The chemical problem at this site is a mixed surface. On the target, an interleukin-8-like protein from Polypteridae, oily side chains lie among acids and bases, so an antibody must cover the former without stranding the latter away from water.

Target sequence: MSKVRDKNVRMEARLSIFNLTLAILAYIYINKEPVEALFVPTRCSCINNKETVRKPVIDMKITEKGPHCKNDEIILTLTEGSKVCLKAAGHQGKRLINCWKRIEKDASRKMECFFWMRPKNSSTENEKDGTS

Starting antibody Fv: VH: QVQLVQSGSELKKPGASVRISCKASGYTFTKFPMNWVRQAPGQGLEWMGWIVVLINKPTYAQAFTGRFVFSLDTSVNTAYLQINSLEAGDTAVYYCARLIGEESVAMKYWGQGTLVTVSS VL: QSALTQPPSASGSPGQSVTISCTGTSSDIGRYNYVSWYQQHPGSAPKLIIYEVSKRPSGVPDRFSGSKSGNTASLTVSGLQAEDEADYYCSSFIPGLSYVFGGGTKLTVL

Predicted complex (target, then binder):
Amino acid sequence: MSKVRDKNVRMEARLSIFNLTLAILAYIYINKEPVEALFVPTRCSCINNKETVRKPVIDMKITEKGPHCKNDEIILTLTEGSKVCLKAAGHQGKRLINCWKRIEKDASRKMECFFWMRPKNSSTENEKDGTS
Amino acid sequence: QVQLVQSGSELKKPGASVRISCKASGYTFTKFPMNWVRQAPGQGLEWMGWIVVLINKPTYAQAFTGRFVFSLDTSVNTAYLQINSLEAGDTAVYYCARLIGEESVAMKYWGQGTLVTVSS
Amino acid sequence: QSALTQPPSASGSPGQSVTISCTGTSSDIGRYNYVSWYQQHPGSAPKLIIYEVSKRPSGVPDRFSGSKSGNTASLTVSGLQAEDEADYYCSSFIPGLSYVFGGGTKLTVL
Repeated sequence: MSKVRDKNVRMEARLSIFNLTLAILAYIYINKEPVEALFVPTRCSCINNKETVRKPVIDMKITEKGPHCKNDEIILTLTEGSKVCLKAAGHQGKRLINCWKRIEKDASRKMECFFWMRPKNSSTENEKDGTS
Repeated sequence: QVQLVQSGSELKKPGASVRISCKASGYTFTKFPMNWVRQAPGQGLEWMGWIVVLINKPTYAQAFTGRFVFSLDTSVNTAYLQINSLEAGDTAVYYCARLIGEESVAMKYWGQGTLVTVSS
Repeated sequence: QSALTQPPSASGSPGQSVTISCTGTSSDIGRYNYVSWYQQHPGSAPKLIIYEVSKRPSGVPDRFSGSKSGNTASLTVSGLQAEDEADYYCSSFIPGLSYVFGGGTKLTVL
């Protein structure tokens, strides 16, 4: 008689601890976002900036100034896949930033901003660039 | 010196798949994207898209999203075009092409073309 | 995707000049200088003859010239020779990975 009651009390206590443990794990899992929210970049992504980029681009990423960097940053992806930083305060950079603002930062329209990549004038033959 | 050599002609039935190769030589393969261009018999040129070799990133023209797949084997400097679920309308010559230089988007170097014929 | 309009045919006599037009829009030819022209003989791959509106690759004769005005690019072939008989395609690149070709022009040397 007493052994059966003792087993029931232990089982209820184990189930209560189990439920509490599951609730604690669920709480930790649900609050996962606070760990991700603590990851903040502490410095500029661009170390060296070019005044001009004359190569055709396939993508751009503009990061506005903020806690990570006191400057706007422009990262361009070139047709061969490499990335270059463009000086945001330079002539090309200002035109690109102004266009980006004009399209209201709509990423689906960023190709409208590439018009400044128009070759101005080139007297150089480019055929040799691809020769090993 | 720059050469693009494509695989030979293919005769296929509707519903089959085909893979066209384009082997590059005379330059650093990762330095340029590879374009694919289609030309149906008696018709004009159609740009199918390109693959940015350095980052292995294909981009397809709208008409070629779906059954067309660009891929690479950089160990042998080769680009591939795969066409799945072949249709009679896929009968065409397929070209690979490379840009003239790093500051241009004009296609200077072309493969010889690969004729794919899809018939019952 | 946008299309470029070319006349389906053009002709001229040996020694004359012929101009082939390529009409696009204010969003492609009217906006960018990424205009190219390709020559294609039967059974052969296209050959680049003009890029960036008016530049010639090495080995292309200076009797081939290119220009644009507004939304229309033009290829002029002067001093026509029999070997110029071919199909000619214009193309435009829109930054953000869009290429487009014109429908082609068959040039006949009379």

Antibody residues are marked HC (heavy chain) or LC (light chain) and numbered sequentially along each; unmarked residues are the target's. Every structure and binding verdict here comes from prediction, with nothing measured. Each step mutates the reference, the best design so far.

## Step 1: HC 104, LC 31

What follows from HC serine 104 to aspartate and LC arginine 31 to glutamine? The serine grazes Pro56 and Asn126; the arginine lies against Phe115 and hydrogen-bonds to the Glu112 backbone.

Result: The pair is predicted to be deleterious. No reliable pose emerges, leaving the cause open.

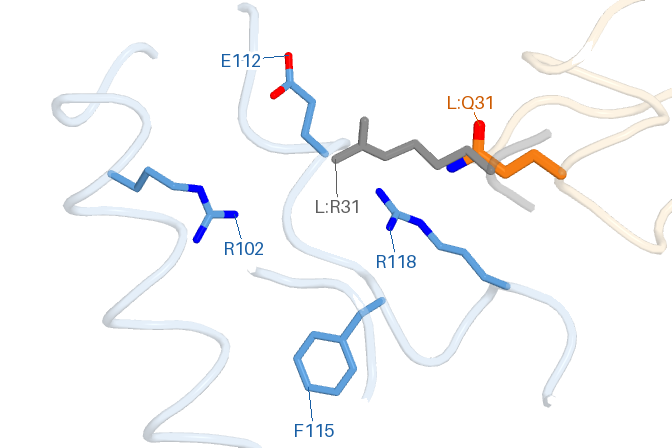
LC arginine 31 to glutamine near Glu112 and Phe115, with the old side chain gray, the new orange and the target blue. In every panel, a dashed line is a polar contact in that particular model; some don't hold up in repeat predictions, and the text doesn't count them.

## Step 2: HC 101 and 102

How do HC glycine 101 to glutamine and HC glutamate 102 to aspartate fare? The glycine brushes Asn126 and Asp129, while the glutamate forms a salt bridge with Lys55.

Result: The modelled interaction weakens and the pose is uncertain. Replacing glycine may restrict the loop.

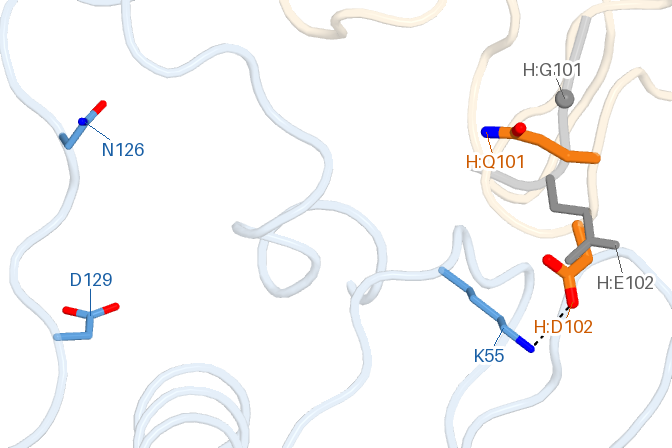
HC glycine 101 to glutamine and glutamate 102 to aspartate, with Lys55, Asn126 and Asp129.

## Step 3: HC 54 and 102, LC 97

What about HC leucine 54 to arginine, HC glutamate 102 to glutamine and LC leucine 97 to glycine? The first leucine covers Glu80, Gly81 and Ser82, the glutamate pairs with Lys55, and the second leucine meets Ile58.

Result: Predicted to be beneficial, the trio enters the reference. In a shifted pose, HC Arg54 keeps the leucine's partners, while the other two touch only lightly. Positive charge beside Glu80 plausibly helps, though no mutation is isolated.

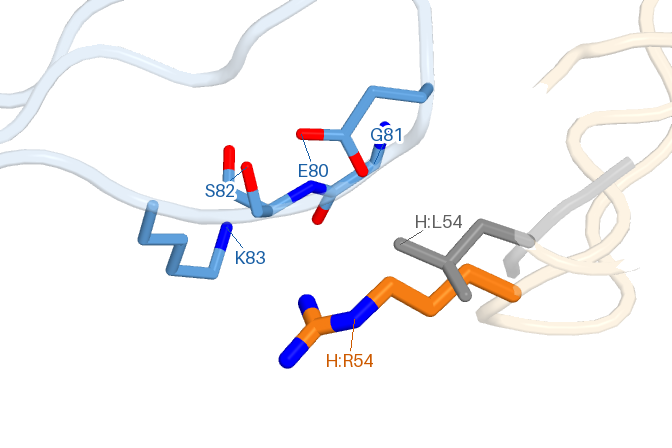
HC leucine 54 to arginine beside Glu80, Gly81 and Ser82.

## Step 4: HC 105, LC 32

What comes of HC valine 105 to tyrosine with LC tyrosine 32 to phenylalanine? The valine rests on Pro56; the tyrosine contacts Met117 and Arg118 and hydrogen-bonds to the Met111 backbone.

Result: The modelled interaction gets much weaker, with no dependable pose. A ring may be too bulky beside Pro56.

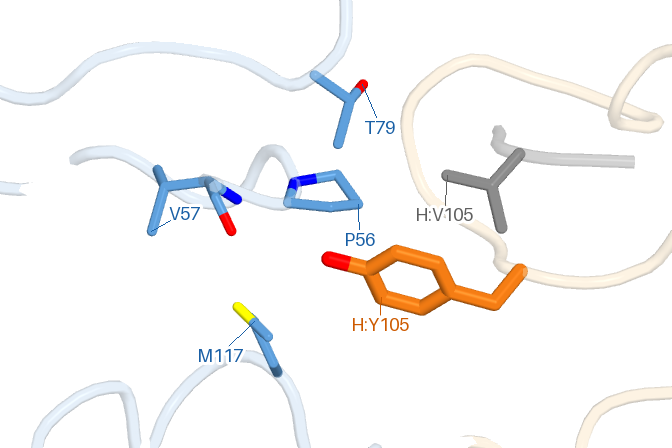
HC valine 105 to tyrosine, with Pro56, Val57 and Thr79.

## Step 5: HC 54 and 104, LC 95

How does the design take HC arginine 54 to lysine, HC serine 104 to methionine and LC proline 95 to leucine? Respectively, these cover Glu80 through Ser82, skim Pro56, and press against Phe114 and Met117.

Result: The set is predicted to be strongly deleterious, and placement is unreliable. Losing proline's rigidity is one possible cause.

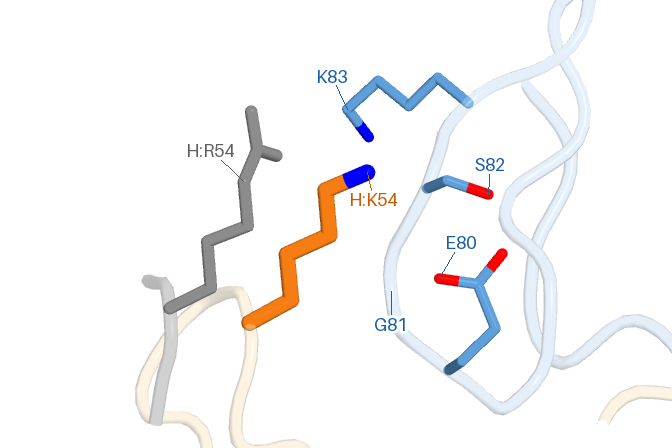
HC arginine 54 to lysine near Glu80, Gly81 and Ser82.

## Step 6: HC 32, 55 and 103

What happens with HC phenylalanine 32 to arginine, HC isoleucine 55 to leucine and HC glutamate 103 to leucine? The first two graze Glu80 and Gly81 respectively; the glutamate makes a salt bridge with Lys55.

Result: The modelled interaction gets weaker, without a settled pose. Leucine cannot balance Lys55's charge, which may contribute.

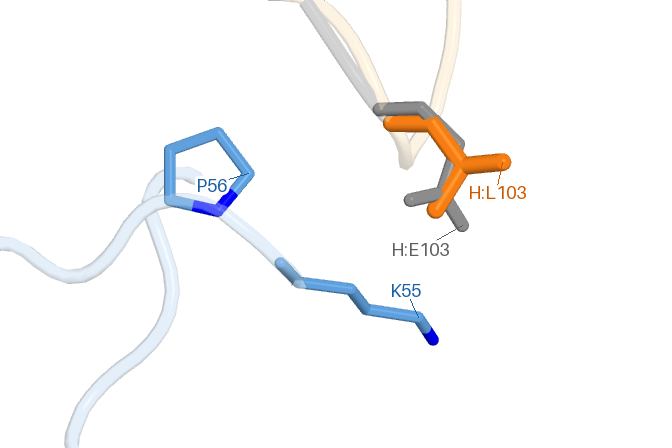
HC glutamate 103 to leucine, with Lys55 and Pro56.

## Step 7: HC 50, LC 96

Where do HC tryptophan 50 to phenylalanine and LC glycine 96 to leucine lead? The tryptophan spans Ile58 and Thr79; the glycine lightly touches Val57, Ile58 and Met111.

Result: Together they are predicted to be deleterious, and the pose is unresolved. The smaller ring may cover less, or leucine may crowd the target.

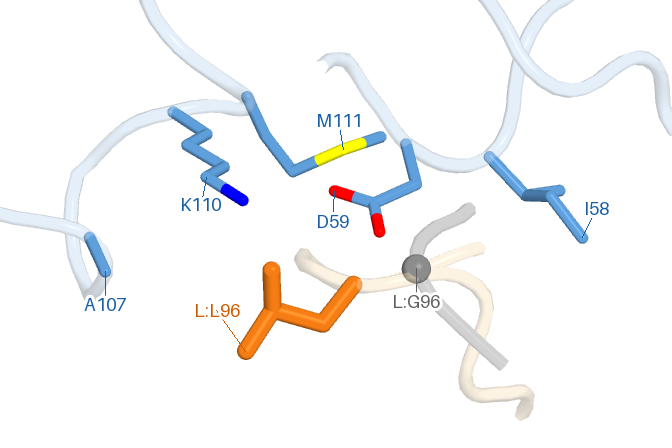
LC glycine 96 to leucine near Ile58, Asp59 and Met111.

## Step 8: HC 31, LC 32 and 96

What of HC lysine 31 to tyrosine, LC tyrosine 32 to phenylalanine and LC glycine 96 to glutamate? The lysine skims Glu80, the tyrosine engages Met111, Met117 and Arg118, and the glycine sits by Val57, Ile58 and Met111.

Result: Again the modelled interaction weakens, with no trustworthy pose. Glutamate may be a poor fit among those oily neighbours.

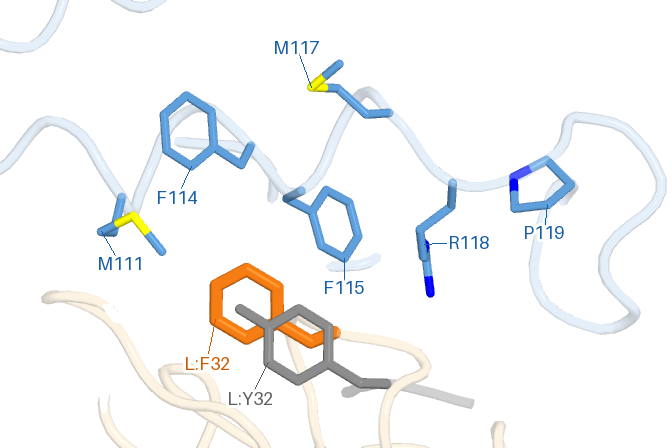
LC tyrosine 32 to phenylalanine, with Met111, Met117 and Arg118.

## Step 9: HC 52, LC 31

How do HC valine 52 to asparagine and LC arginine 31 to aspartate play out? The valine contacts Glu80, and the arginine now lies against Arg118, a like charge.

Result: This pair is predicted to be highly deleterious and yields no clear pose. Aspartate should remove the repulsion, so suspicion leans toward losing the valine.

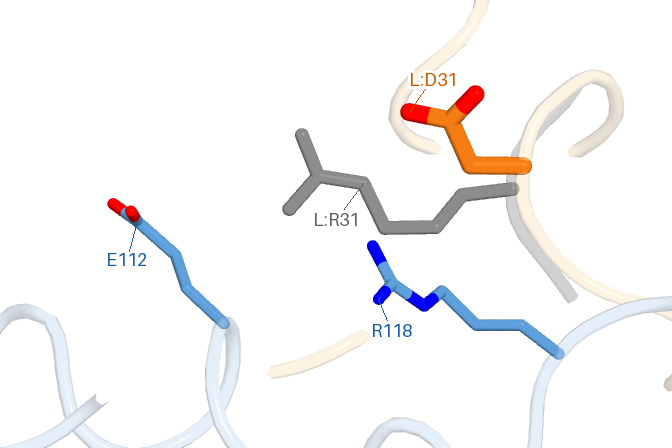
LC arginine 31 to aspartate, laid onto the earlier pose, with Glu112 and Arg118.

## Step 10: HC 31 and 103

What do HC lysine 31 to arginine and HC glutamate 103 to glycine bring? The lysine just reaches Glu80; the glutamate pairs with Lys55.

Result: A weaker modelled interaction, with uncertain placement. As in step 6, losing the salt bridge is a plausible reason.

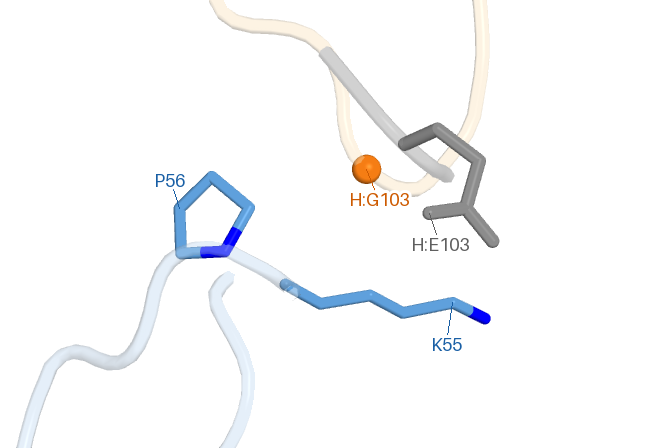
HC glutamate 103 to glycine beside Lys55 and Pro56.

## Step 11: LC 33 and 97

What is the effect of LC asparagine 33 to valine and LC glycine 97 to phenylalanine? The asparagine leans on Pro119, and the glycine brushes Ile58.

Result: The change is predicted to be neutral, so the reference stays. The valine's backbone hydrogen-bonds to Met117's, but LC Tyr32 loses Arg118 and the new ring finds no consistent partner. Gains and losses may cancel.

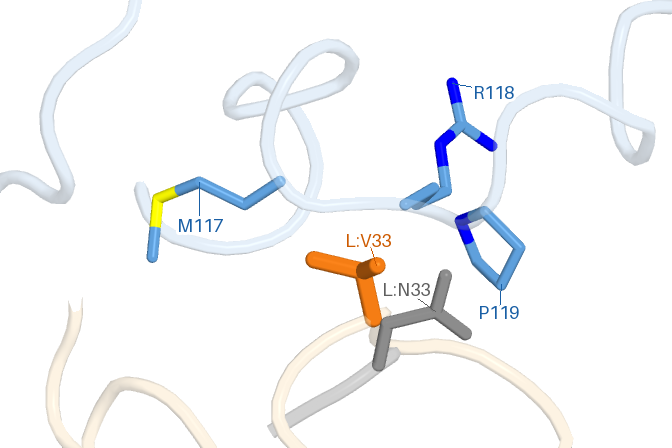
LC asparagine 33 to valine, with Met117, Arg118 and Pro119.

## Step 12: HC 33, LC 34

How about HC proline 33 to isoleucine with LC tyrosine 34 to glutamine? The proline sits against Thr79, the tyrosine against Met117.

Result: The prediction is deleterious, with no firm pose. Either ring may supply a shape its replacement lacks.

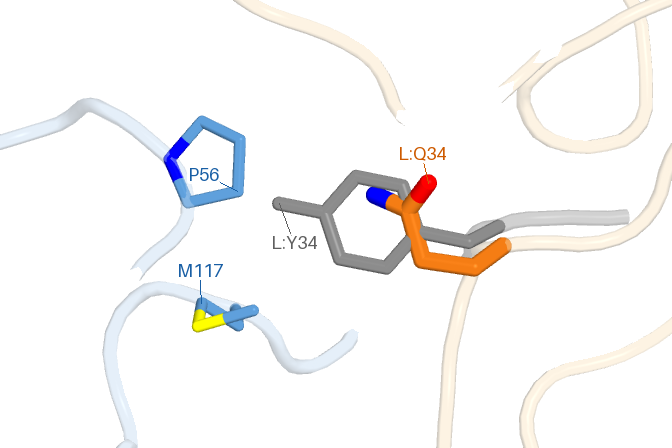
LC tyrosine 34 to glutamine, laid onto the earlier pose, with Pro56 and Met117.

## Step 13: HC 33 and 52, LC 33

What follows from HC proline 33 to arginine, HC valine 52 to isoleucine and LC asparagine 33 to serine? These contact Thr79, Glu80 and Pro119 respectively.

Result: The modelled interaction becomes far weaker and the pose unreliable. Two enlarged side chains may crowd the Thr79–Glu80 loop.

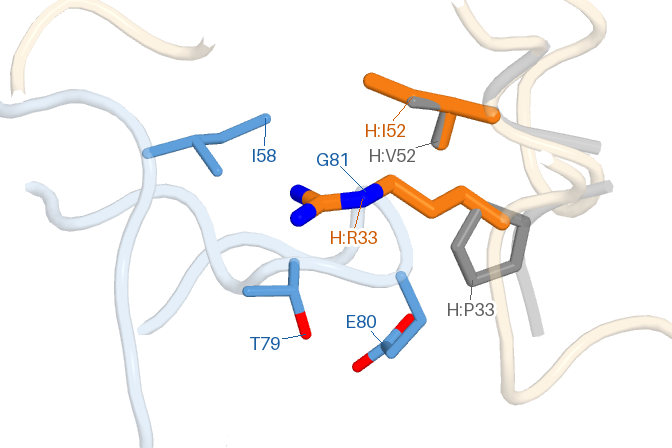
HC proline 33 to arginine and valine 52 to isoleucine, with Ile58, Thr79 and Glu80.

## Step 14: LC 31 and 99

What happens with LC arginine 31 to glycine and LC tyrosine 99 to phenylalanine? The arginine abuts Arg118; the tyrosine has no lasting target contact.

Result: The modelled interaction gets stronger, and both join the reference. The glycine grazes Met117 through Pro119, and the phenylalanine stays unengaged. LC Asn33 gains contact with Arg118 and a backbone hydrogen bond to Met117. Less repulsion and more room may explain it, though glutamine and aspartate also removed the positive charge, in pairs that fared worse.

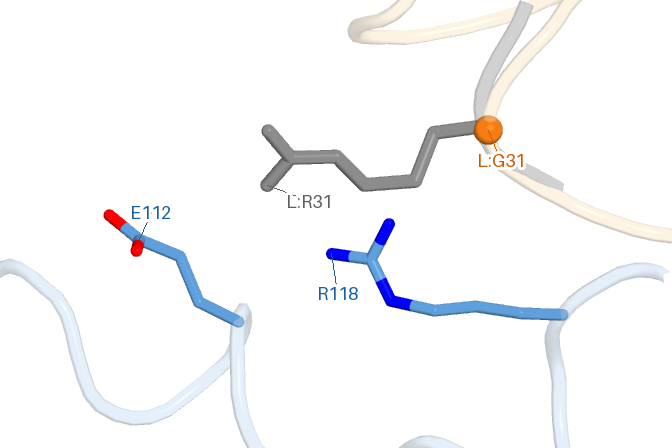
LC arginine 31 to glycine, with Glu112 and Arg118.

## Step 15: HC 105, LC 96

How do HC valine 105 to isoleucine and LC glycine 96 to glutamine compare? The valine meets Pro56, while the glycine skims Met111.

Result: They are predicted to be deleterious. The isoleucine keeps Pro56 and the glutamine finds no regular partner, but the pose moves and LC Asn33 loses its bond to Met117. Added bulk may displace the antibody.

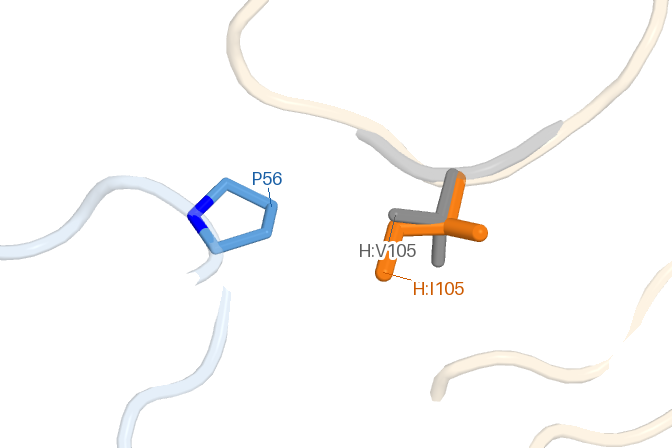
HC valine 105 to isoleucine at Pro56, with the old binder laid onto the new pose.

## Step 16: HC 58, LC 32

What comes of HC proline 58 to leucine and LC tyrosine 32 to phenylalanine? The proline has no consistent target contact; the tyrosine now rests on Arg118.

Result: The pair is predicted to be beneficial and updates the reference. The leucine stays unengaged, while the phenylalanine reaches Phe115, Met117 and Arg118. The pose shifts: HC Lys57 gains a salt bridge with Asp59, HC Val52 meets Ile58 and LC Phe93 meets Pro56, though LC Asn33 releases Met117 and Arg118. Dropping the hydroxyl may suit this oily patch now that its bond to Met111 is already gone, unlike in steps 4 and 8.

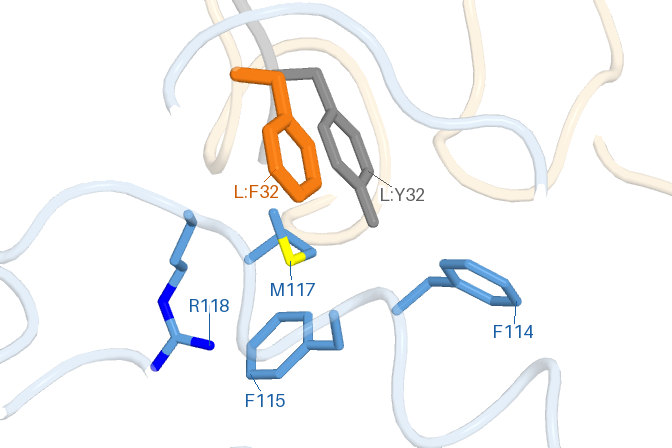
LC tyrosine 32 to phenylalanine near Phe115, Met117 and Arg118, with the old binder laid onto the new pose.

## Step 17: HC 52, LC 34 and 95

What about HC valine 52 to isoleucine, LC tyrosine 34 to methionine and LC proline 95 to tyrosine? The valine touches Ile58 and Glu80, and the proline Phe114. The tyrosine covers Pro56 and hydrogen-bonds to the target's Arg54 backbone.

Result: The modelled interaction weakens sharply, leaving no credible pose. All three positions also changed in earlier setbacks, so blame cannot be assigned.

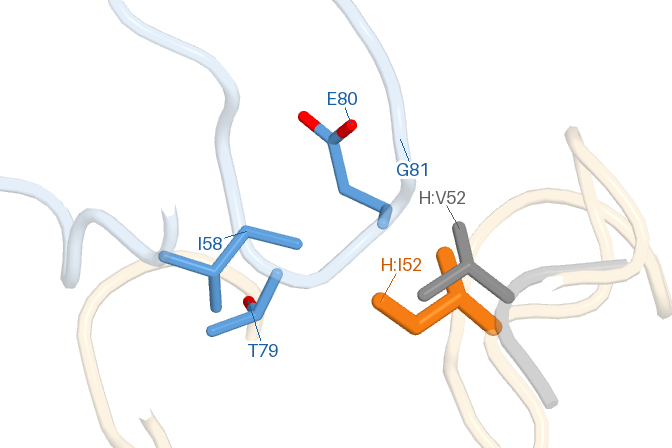
HC valine 52 to isoleucine, with Ile58, Thr79 and Glu80.

## What the target wants

The best design is that of step 16, carrying the mutations of steps 3, 14 and 16. Its modelled interaction is far stronger than the starting one, with a moderately confident interface.

Final sequence: VH: QVQLVQSGSELKKPGASVRISCKASGYTFTKFPMNWVRQAPGQGLEWMGWIVVRINKLTYAQAFTGRFVFSLDTSVNTAYLQINSLEAGDTAVYYCARLIGQESVAMKYWGQGTLVTVSS VL: QSALTQPPSASGSPGQSVTISCTGTSSDIGGFNYVSWYQQHPGSAPKLIIYEVSKRPSGVPDRFSGSKSGNTASLTVSGLQAEDEADYYCSSFIPGGSFVFGGGTKLTVL

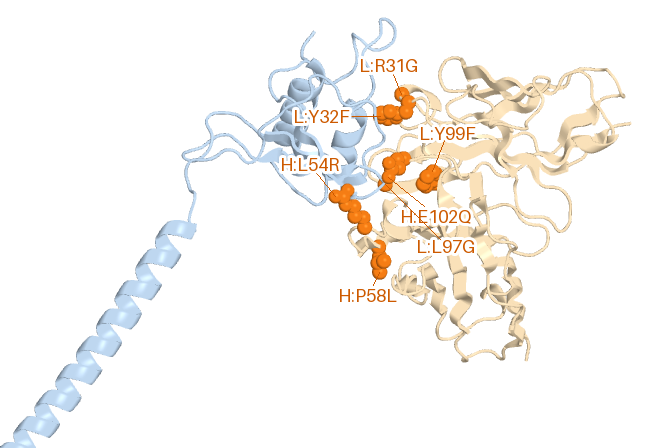
The final complex, target pale blue and binder pale orange, with mutated side chains as orange spheres.

Since mutations always came in groups, single-position lessons are inferences. The predictions favor nonpolar cover at the centre: HC Pro33, Trp50 and Val52 over Ile58 and the Thr79–Glu80 loop, and HC Val105 with LC Tyr34 and Phe93 around Pro56. LC Phe32 and Pro95 cover the helix holding Phe114, Phe115 and Met117.

They also favor opposite charges, pairing HC Arg54 with Glu80, HC Lys57 with Asp59, and HC Glu103 with Lys55. HC Gln102 and LC Gly96 add hydrogen bonds involving the backbone, at Thr79 and Val57.

The changes to avoid, by these predictions, are extra bulk at HC 105 or LC 96, positive charge at LC 31 beside Arg118, and replacing HC Val52, HC Glu103, LC Tyr34 or the prolines at HC 33 and LC 95.